The surface that the binder covers on its target, a BrnT family toxin from Mycobacteriaceae (possibly a single domain of it), has three parts: a hydrophobic patch on the strands, a serine-rich loop carrying lysine and arginine, and a charged edge near the N-terminus. The binder, a 72-residue minibinder, meets it with two helices and the loop between them.

Target sequence: MAMIWDTDRDEHLARHGVTIAQAEEALADPDRVVFIPDYKSKSGRSIRTIGFSSSFGDVLAVFTVQFEGDVYGLTAFRADKRDRGHYIEGGY

Starting design: MTDQEWAELNEALVRELVKEQGITPVEAYEKSEALIETAKERGLDRKGIKAAIYMEFGFPHLTEEEERILNQ

Modelled complex:
């Protein structure tokens, strides 16, 4: 399973003050909390991962979608109060 | 329609968009989300959205009931 970021994702994440490297740190956090599907997903396809990024210095929410065995990065931004709560509690 | 059936429909839509339009999976996902939003704004439920997607993209799996719904 490979992690893939389209060429426009750098600019997309930058709107939220996040780099791809920071999103990948959060995805690799051993204490991350994962929602499959993302509880706000309208299509039922996106995945929400809540994890700490050391270079960002805070907890991020990172959004991905699976396609044909690969994982594609959608967006990422600083975790809100709800998602920070999930990270502290270990997820539900 | 179950949440799993809904997710499977949307996976099929993304796959069809990638195949037919030659776009990336992220681009197809974003288009599929926009299509769903437009359909919900028109008042369609999940069953109605399924039928509309199948008619637009010619999926081979429309049942007789789904075709009837689209023709109402």
């Amino acid at each position: 399973m490979a992690m893939i970021w389209d060429t426009d994702r750098d600019e997309h994440l930058a709107r939220h003050g996040v780099t791809i490297a920071q999103a990948e740190e959060a995805l690799a956090d051993p204490d991350r909390v994962v929602f499959i599907p993302d509880y706000k997903s309208k299509s039922g396809r996106s995945i929400r991962t809540i994890g700490f990024s050391s270079s960002f210095g805070d907890v991020l929410a990172v959004f991905t979608v699976q396609f044909e065995g690969d994982v594609y990065g959608l967006t990422a931004f600083r975790a809100d109060k709800r998602d920070r709560g999930h990270y502290i509690e270990g997820g539900y | 329609m179950t949440d799993q059936e809904w997710a499977e429909l949307n996976e099929a839509l993304v796959r069809e968009l990638v195949k037919e339009q030659g776009i990336t999976p992220v681009e197809a996902y974003e288009k599929s989300e926009a299509l769903i939003e437009t359909a919900k704004e028109r008042g369609l439920d999940r069953k109605g959205i399924k039928a509309a997607i199948y008619m637009e993209f010619g999926f081979p799996h429309l049942t007789e009931e789904e075709e009837r719904i689209l023709n109402q």

All structures and outcomes here come from computation, and none has been measured experimentally. Each trial mutates the working design, meaning the best design so far. Target residues are always identified as such; all others belong to the binder.

Trial 1. What happens when p.Pro25Trp and p.Val26Arg alter the start of helix 2?

Result: The pair is predicted to be strongly deleterious and is dropped. Pro25 originally rests on target Phe67 and Tyr72, and Val26 on target Asp6, Tyr72 and Leu74. The variant cannot be placed reliably, so its contacts are unknown. Two much larger side chains may overcrowd this patch.

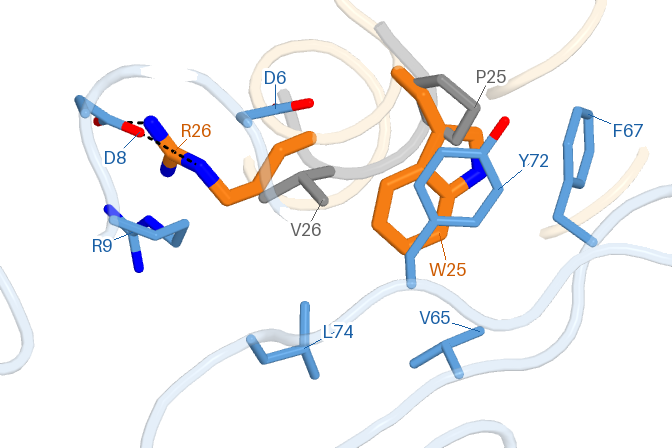
The sites of p.Pro25Trp and p.Val26Arg, with old side chains gray, new ones orange and target residues, including Phe67, Tyr72 and Leu74, blue. The close-ups each come from a single predicted structure, whose polar contacts are dashed; a bond that most other predictions lack is treated as absent in the text.

Trial 2. How does p.Glu37Leu, farther along helix 2, fare?

Result: It underperforms in silico, so Glu37 stays. The glutamate lies against target Lys42 and forms a salt bridge with it. Leucine cannot pair with that charge, a plausible cost, although the variant's position is too uncertain to inspect.

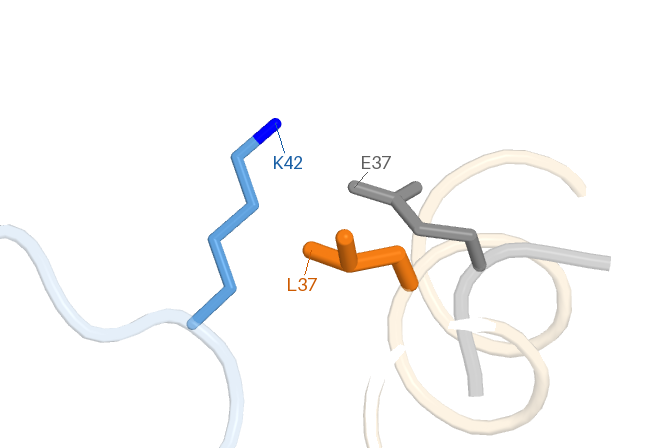
The p.Glu37Leu mutation beside target Lys42.

Trial 3. What is the effect of p.Gln21Tyr in helix 1?

Result: The mutation is predicted to be beneficial and joins the working design. Neither residue touches the target consistently, so direct contacts do not explain the gain. Elsewhere, Ala7 gains a backbone-to-backbone hydrogen bond with target Ser43 and contact with target Arg45, to which Asn10 now hydrogen-bonds. Trp6 and Asn10 lose their hydrogen bonds to the target loop's backbone, and Val18 leaves target Phe67.

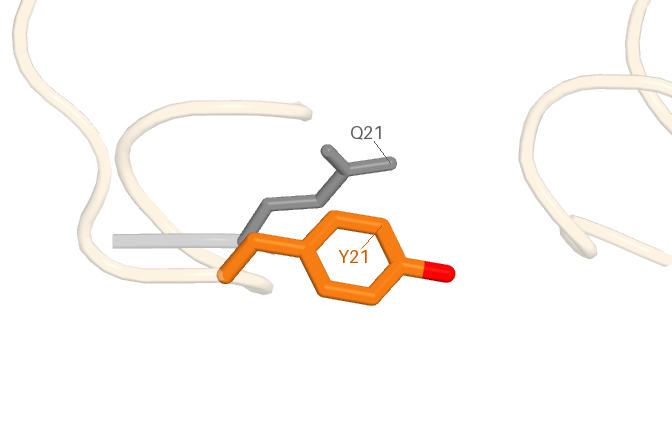
The p.Gln21Tyr mutation, with no target residue near enough to draw.

Trial 4. How do p.Glu11Tyr in helix 1 and p.Glu37Asp in helix 2 act together?

Result: They are computed to be highly unfavorable, and neither is kept. In the working design, Glu11 leans on target Arg45 and Glu37 on target Lys42. Removing one acid and shortening the other may spoil the fit to this basic loop, but no dependable arrangement emerges to show it.

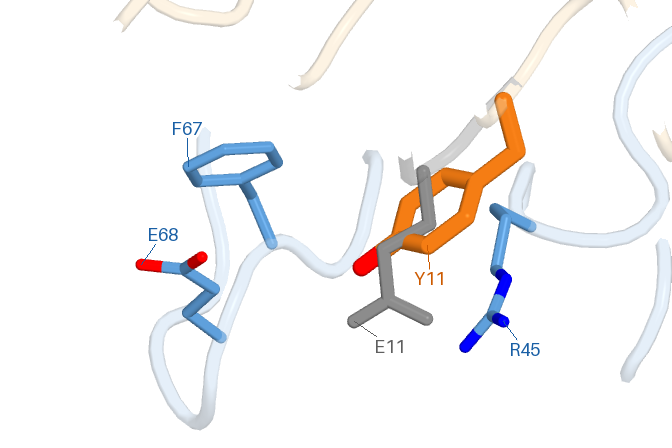
The p.Glu11Tyr mutation with target Arg45, Phe67 and Glu68.

Trial 5. What follows from p.Trp6Ser in helix 1 combined with p.Val26Phe?

Result: The variant underperforms badly in silico and is discarded. Trp6 only grazes target Ser43, whereas Val26 nestles among target Asp6, Tyr72 and Leu74. Crowding by the phenyl ring is a reasonable suspicion, but the new complex is uncertain and losing tryptophan could also matter.

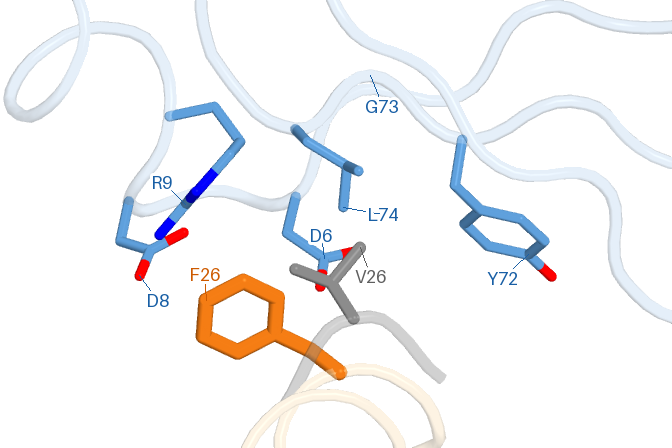
The p.Val26Phe mutation, overlaid on the earlier design's pose, with target Asp6, Tyr72 and Leu74.

Trial 6. What about p.Arg15Lys in helix 1 with p.Val26Met?

Result: This combination is predicted to be strongly deleterious, leaving the working design unchanged. Arg15 contacts target Phe67 and forms a salt bridge with target Glu68. Lysine keeps the charge with less reach, while methionine may be too long for valine's place beside target Leu74. With no trustworthy placement for the variant, both explanations remain open.

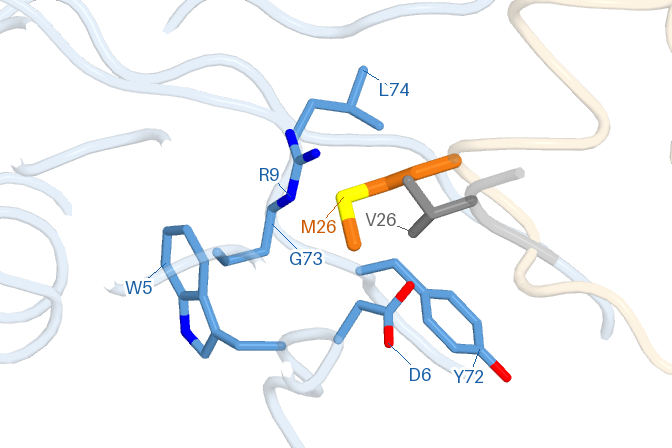
The p.Val26Met mutation among target Asp6, Arg9, Tyr72 and Leu74.

Trial 7. How does the design respond to p.Asn10Glu in helix 1 and p.Glu33Asn in helix 2?

Result: The pair is computed to be very unfavorable and is set aside. Asn10 hydrogen-bonds to target Arg45, and Glu33 to target Ser43 and the backbone of target Lys42 and Ser43. The variant's contacts are unresolved, but changing both length and charge at these sites probably disturbs that network.

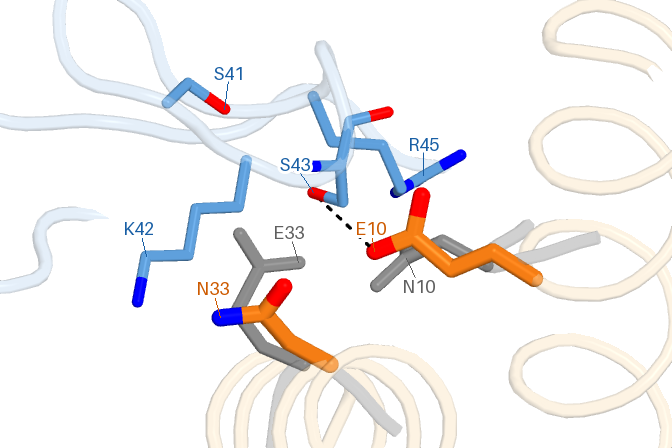
The p.Asn10Glu and p.Glu33Asn mutations alongside target Lys42, Ser43 and Arg45.

Trial 8. What do p.Glu16Asn in helix 1 and p.Tyr29Phe in helix 2 do?

Result: The variant outperforms the working design in silico and replaces it. Position 16 has no lasting target contact before or after. Phe29 keeps tyrosine's contacts with target Val65 and Leu74 and adds target Arg45. A ring without a hydroxyl may suit these nonpolar neighbors, although the two mutations are not tested separately.

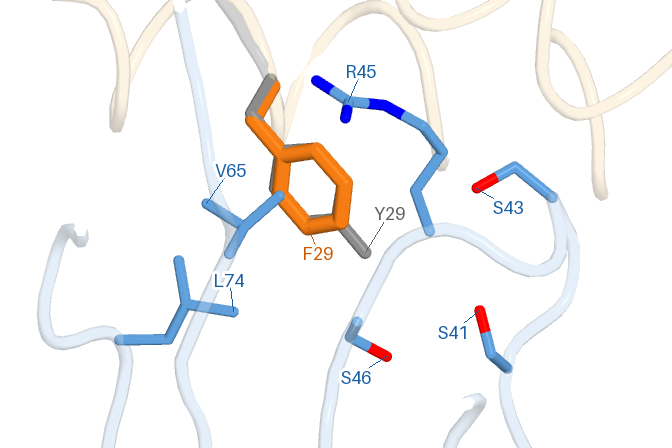
The p.Tyr29Phe mutation with target Arg45, Val65 and Leu74.

Trial 9. What comes of p.Val14Met in helix 1 together with p.Val26Leu?

Result: The pair is computed to be favorable, and both are carried forward. Met14, like valine, lies against target Phe67. Leu26 retains target Asp6 and Leu74 while trading target Tyr72 for target Arg9. Glu11 also gains contact with target Phe67, and Phe29 loses target Arg45. The longer hydrophobic side chains may fill the interface more comfortably.

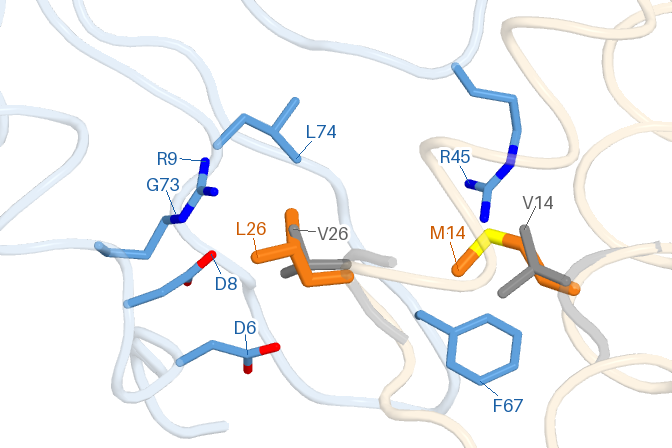
The p.Val14Met and p.Val26Leu mutations facing target Asp6, Arg9, Phe67 and Leu74.

Trial 10. How does p.Met14Ile compare?

Result: It underperforms by a wide margin in silico, and Met14 remains. Both side chains touch target Phe67, so the contact partner alone does not explain the difference. Isoleucine branches next to the backbone and may adapt to the aromatic ring less readily than flexible methionine.

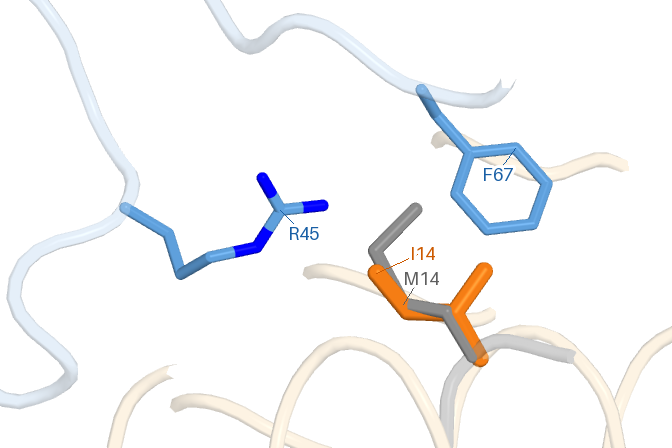
The p.Met14Ile mutation near target Arg45 and Phe67.

Trial 11. What does lengthening an amide side chain through p.Asn10Gln do?

Result: The mutation is predicted to be strongly deleterious and is not retained. Gln10 keeps asparagine's contacts with target Ser43 and Arg45, including the hydrogen bond to the arginine, so the contacts offer no explanation. Accommodating the extra methylene might introduce strain.

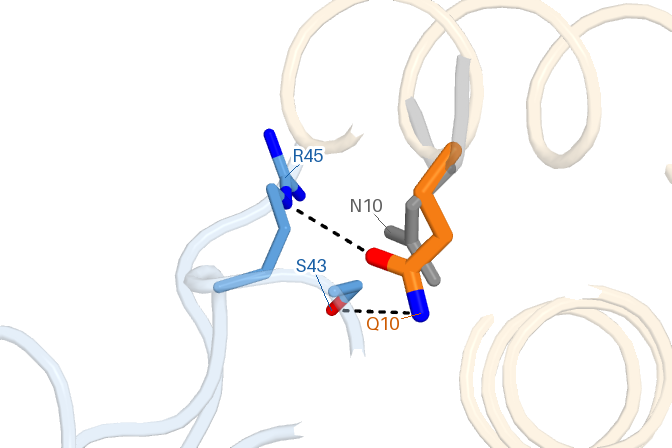
The p.Asn10Gln mutation beside target Ser43 and Arg45.

Trial 12. How do p.Ala7Gln and p.Glu11Asp, both in helix 1, fare?

Result: Together they are computed to be unfavorable, and both are dropped. Gln7 preserves alanine's contacts and adds target Gly44. Asp11 gains a salt bridge with target Arg45 but no longer reaches target Phe67. That lost packing may outweigh the new charge pair, though Gln7 could share the blame.

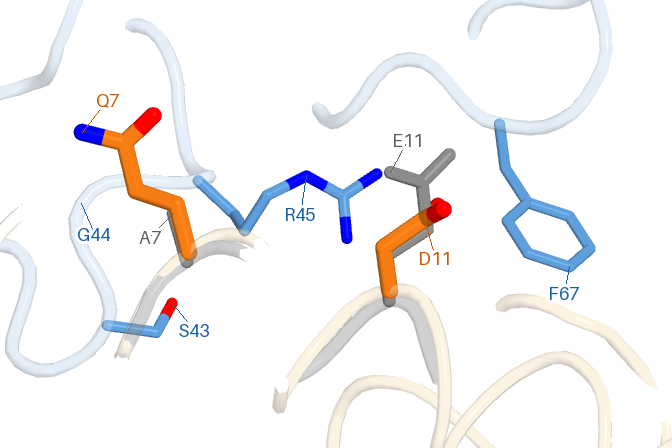
The p.Ala7Gln and p.Glu11Asp mutations with target Ser43, Gly44, Arg45 and Phe67.

Trial 13. What happens with p.Met14Leu and p.Phe29Tyr?

Result: The variant greatly underperforms in silico, so the working design stands. Met14 covers target Phe67 and Phe29 covers target Val65 and Leu74, while their replacements cannot be located with confidence. Earlier working designs accommodate Tyr29, which casts some suspicion on the branched leucine without isolating it.

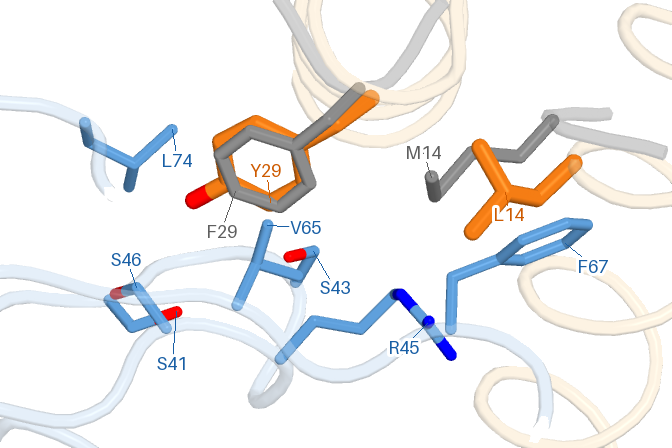
The p.Met14Leu and p.Phe29Tyr mutations opposite target Val65, Phe67 and Leu74.

Trial 14. What is the effect of p.Met14Val, which restores the starting residue?

Result: The reversion is predicted to be deleterious and is not adopted. Valine still touches target Phe67, perhaps less snugly. Because Leu26 stays in place, this comparison shows that methionine brings a predicted advantage of its own.

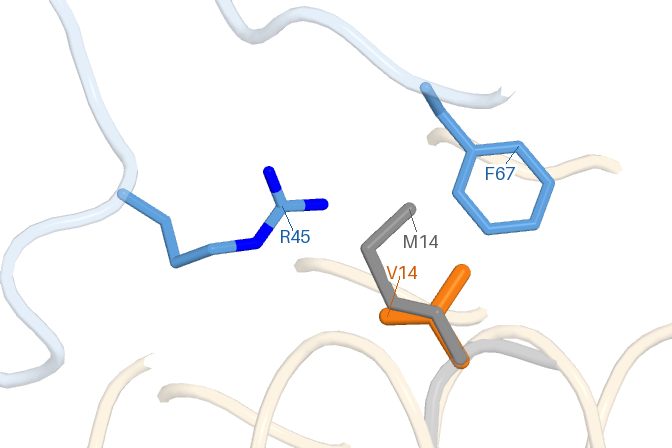
The p.Met14Val mutation next to target Arg45 and Phe67.

Trial 15. How does p.Glu11Asp behave alongside p.Leu26Ile?

Result: The combination is computed to be highly unfavorable and is discarded. Asp11 again exchanges contact with target Phe67 for a salt bridge to target Arg45. Ile26 keeps leucine's partners and adds target Tyr72, and Glu33 gains a hydrogen bond to target Ser41. These additions do not rescue the design; the shorter acid, isoleucine's shape or both may be responsible.

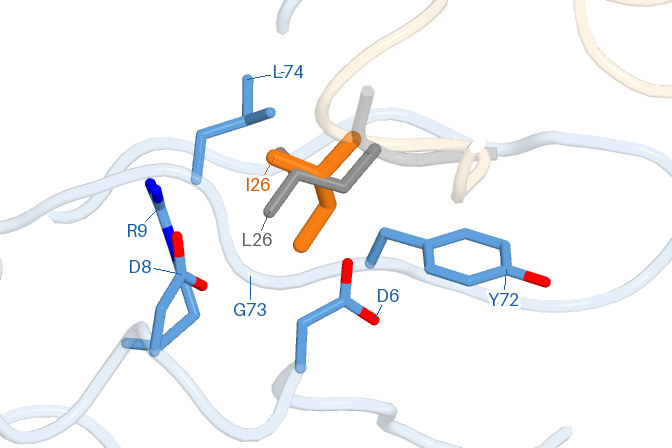
The p.Leu26Ile mutation among target Asp6, Arg9, Tyr72 and Leu74.

Trial 16. What follows from p.Asn10Leu with p.Glu11Tyr?

Result: The pair is predicted to be strongly deleterious, and neither is kept. Leu10 still touches target Ser43 and Arg45, but its side chain cannot hydrogen-bond. Tyr11 retains target Arg45 and Phe67 and adds a hydrogen bond to the backbone of target Gln66, while Thr24 loses its packing against target Asp6. Depriving the target arginine of both a polar partner and a nearby acid is a plausible cause.

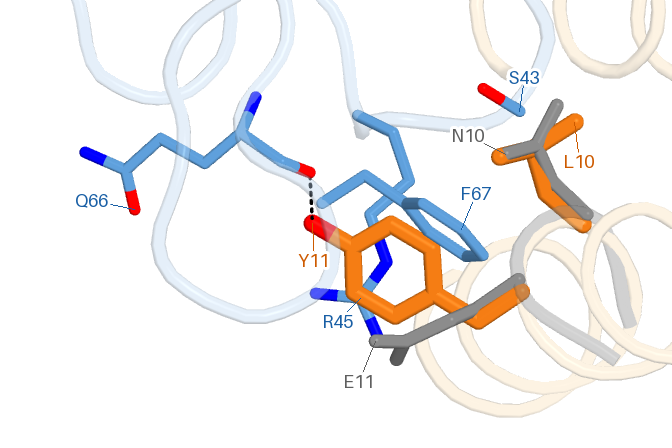
The p.Asn10Leu and p.Glu11Tyr mutations with target Ser43, Arg45, Gln66 and Phe67.

The best design overall is the one from trial 9, carrying p.Val14Met, p.Glu16Asn, p.Gln21Tyr, p.Val26Leu and p.Tyr29Phe. It far outperforms the starting design in silico, and its interface is predicted with confidence.

Final design: MTDQEWAELNEALMRNLVKEYGITPLEAFEKSEALIETAKERGLDRKGIKAAIYMEFGFPHLTEEEERILNQ

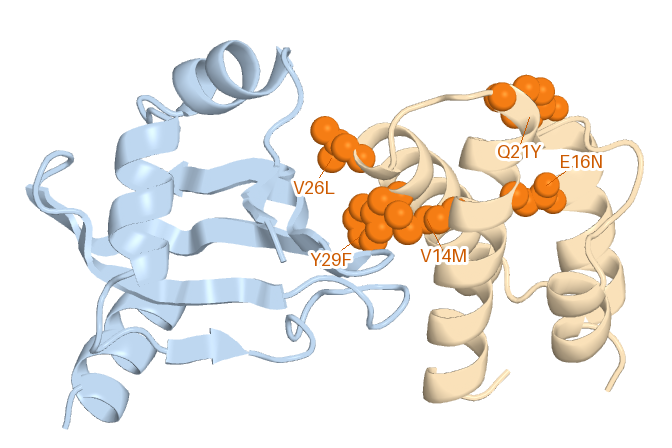
The whole final complex, with the target pale blue, the binder pale orange and side chains that differ from the start as orange spheres.

Over the target's strands, the predictions favor hydrophobic side chains of particular shapes: Met14 on target Phe67, Pro25 on target Phe67 and Tyr72, Leu26 on target Leu74, and Phe29 on target Val65 and Leu74. The evidence is clearest at position 14, where flexible methionine outperforms both valine and isoleucine in silico. Leu26 and Phe29 each arrive with another mutation, so their individual value is less certain. Tyr21 is favored too, despite making no persistent target contact.

Along the target's basic loop, the favored design is largely polar. Asn10 offers a short amide to target Arg45, Glu11 spans target Arg45 and Phe67, Glu33 and the backbone of Ala7 hydrogen-bond to target Ser43, and Glu37 sits against target Lys42. At the charged edge, Thr24 hydrogen-bonds to target Asp6 and Glu30 pairs with target Arg9, though neither position is tested.

The predictions argue against lengthening Asn10, branching near the backbone at position 14, and replacing Glu37 with leucine. More tentatively, since the evidence comes from paired mutations, they discourage aspartate or tyrosine at position 11 and arginine, phenylalanine, methionine or isoleucine at position 26. On this surface, they appear to reward suitable side-chain length and shape more than additional contacts.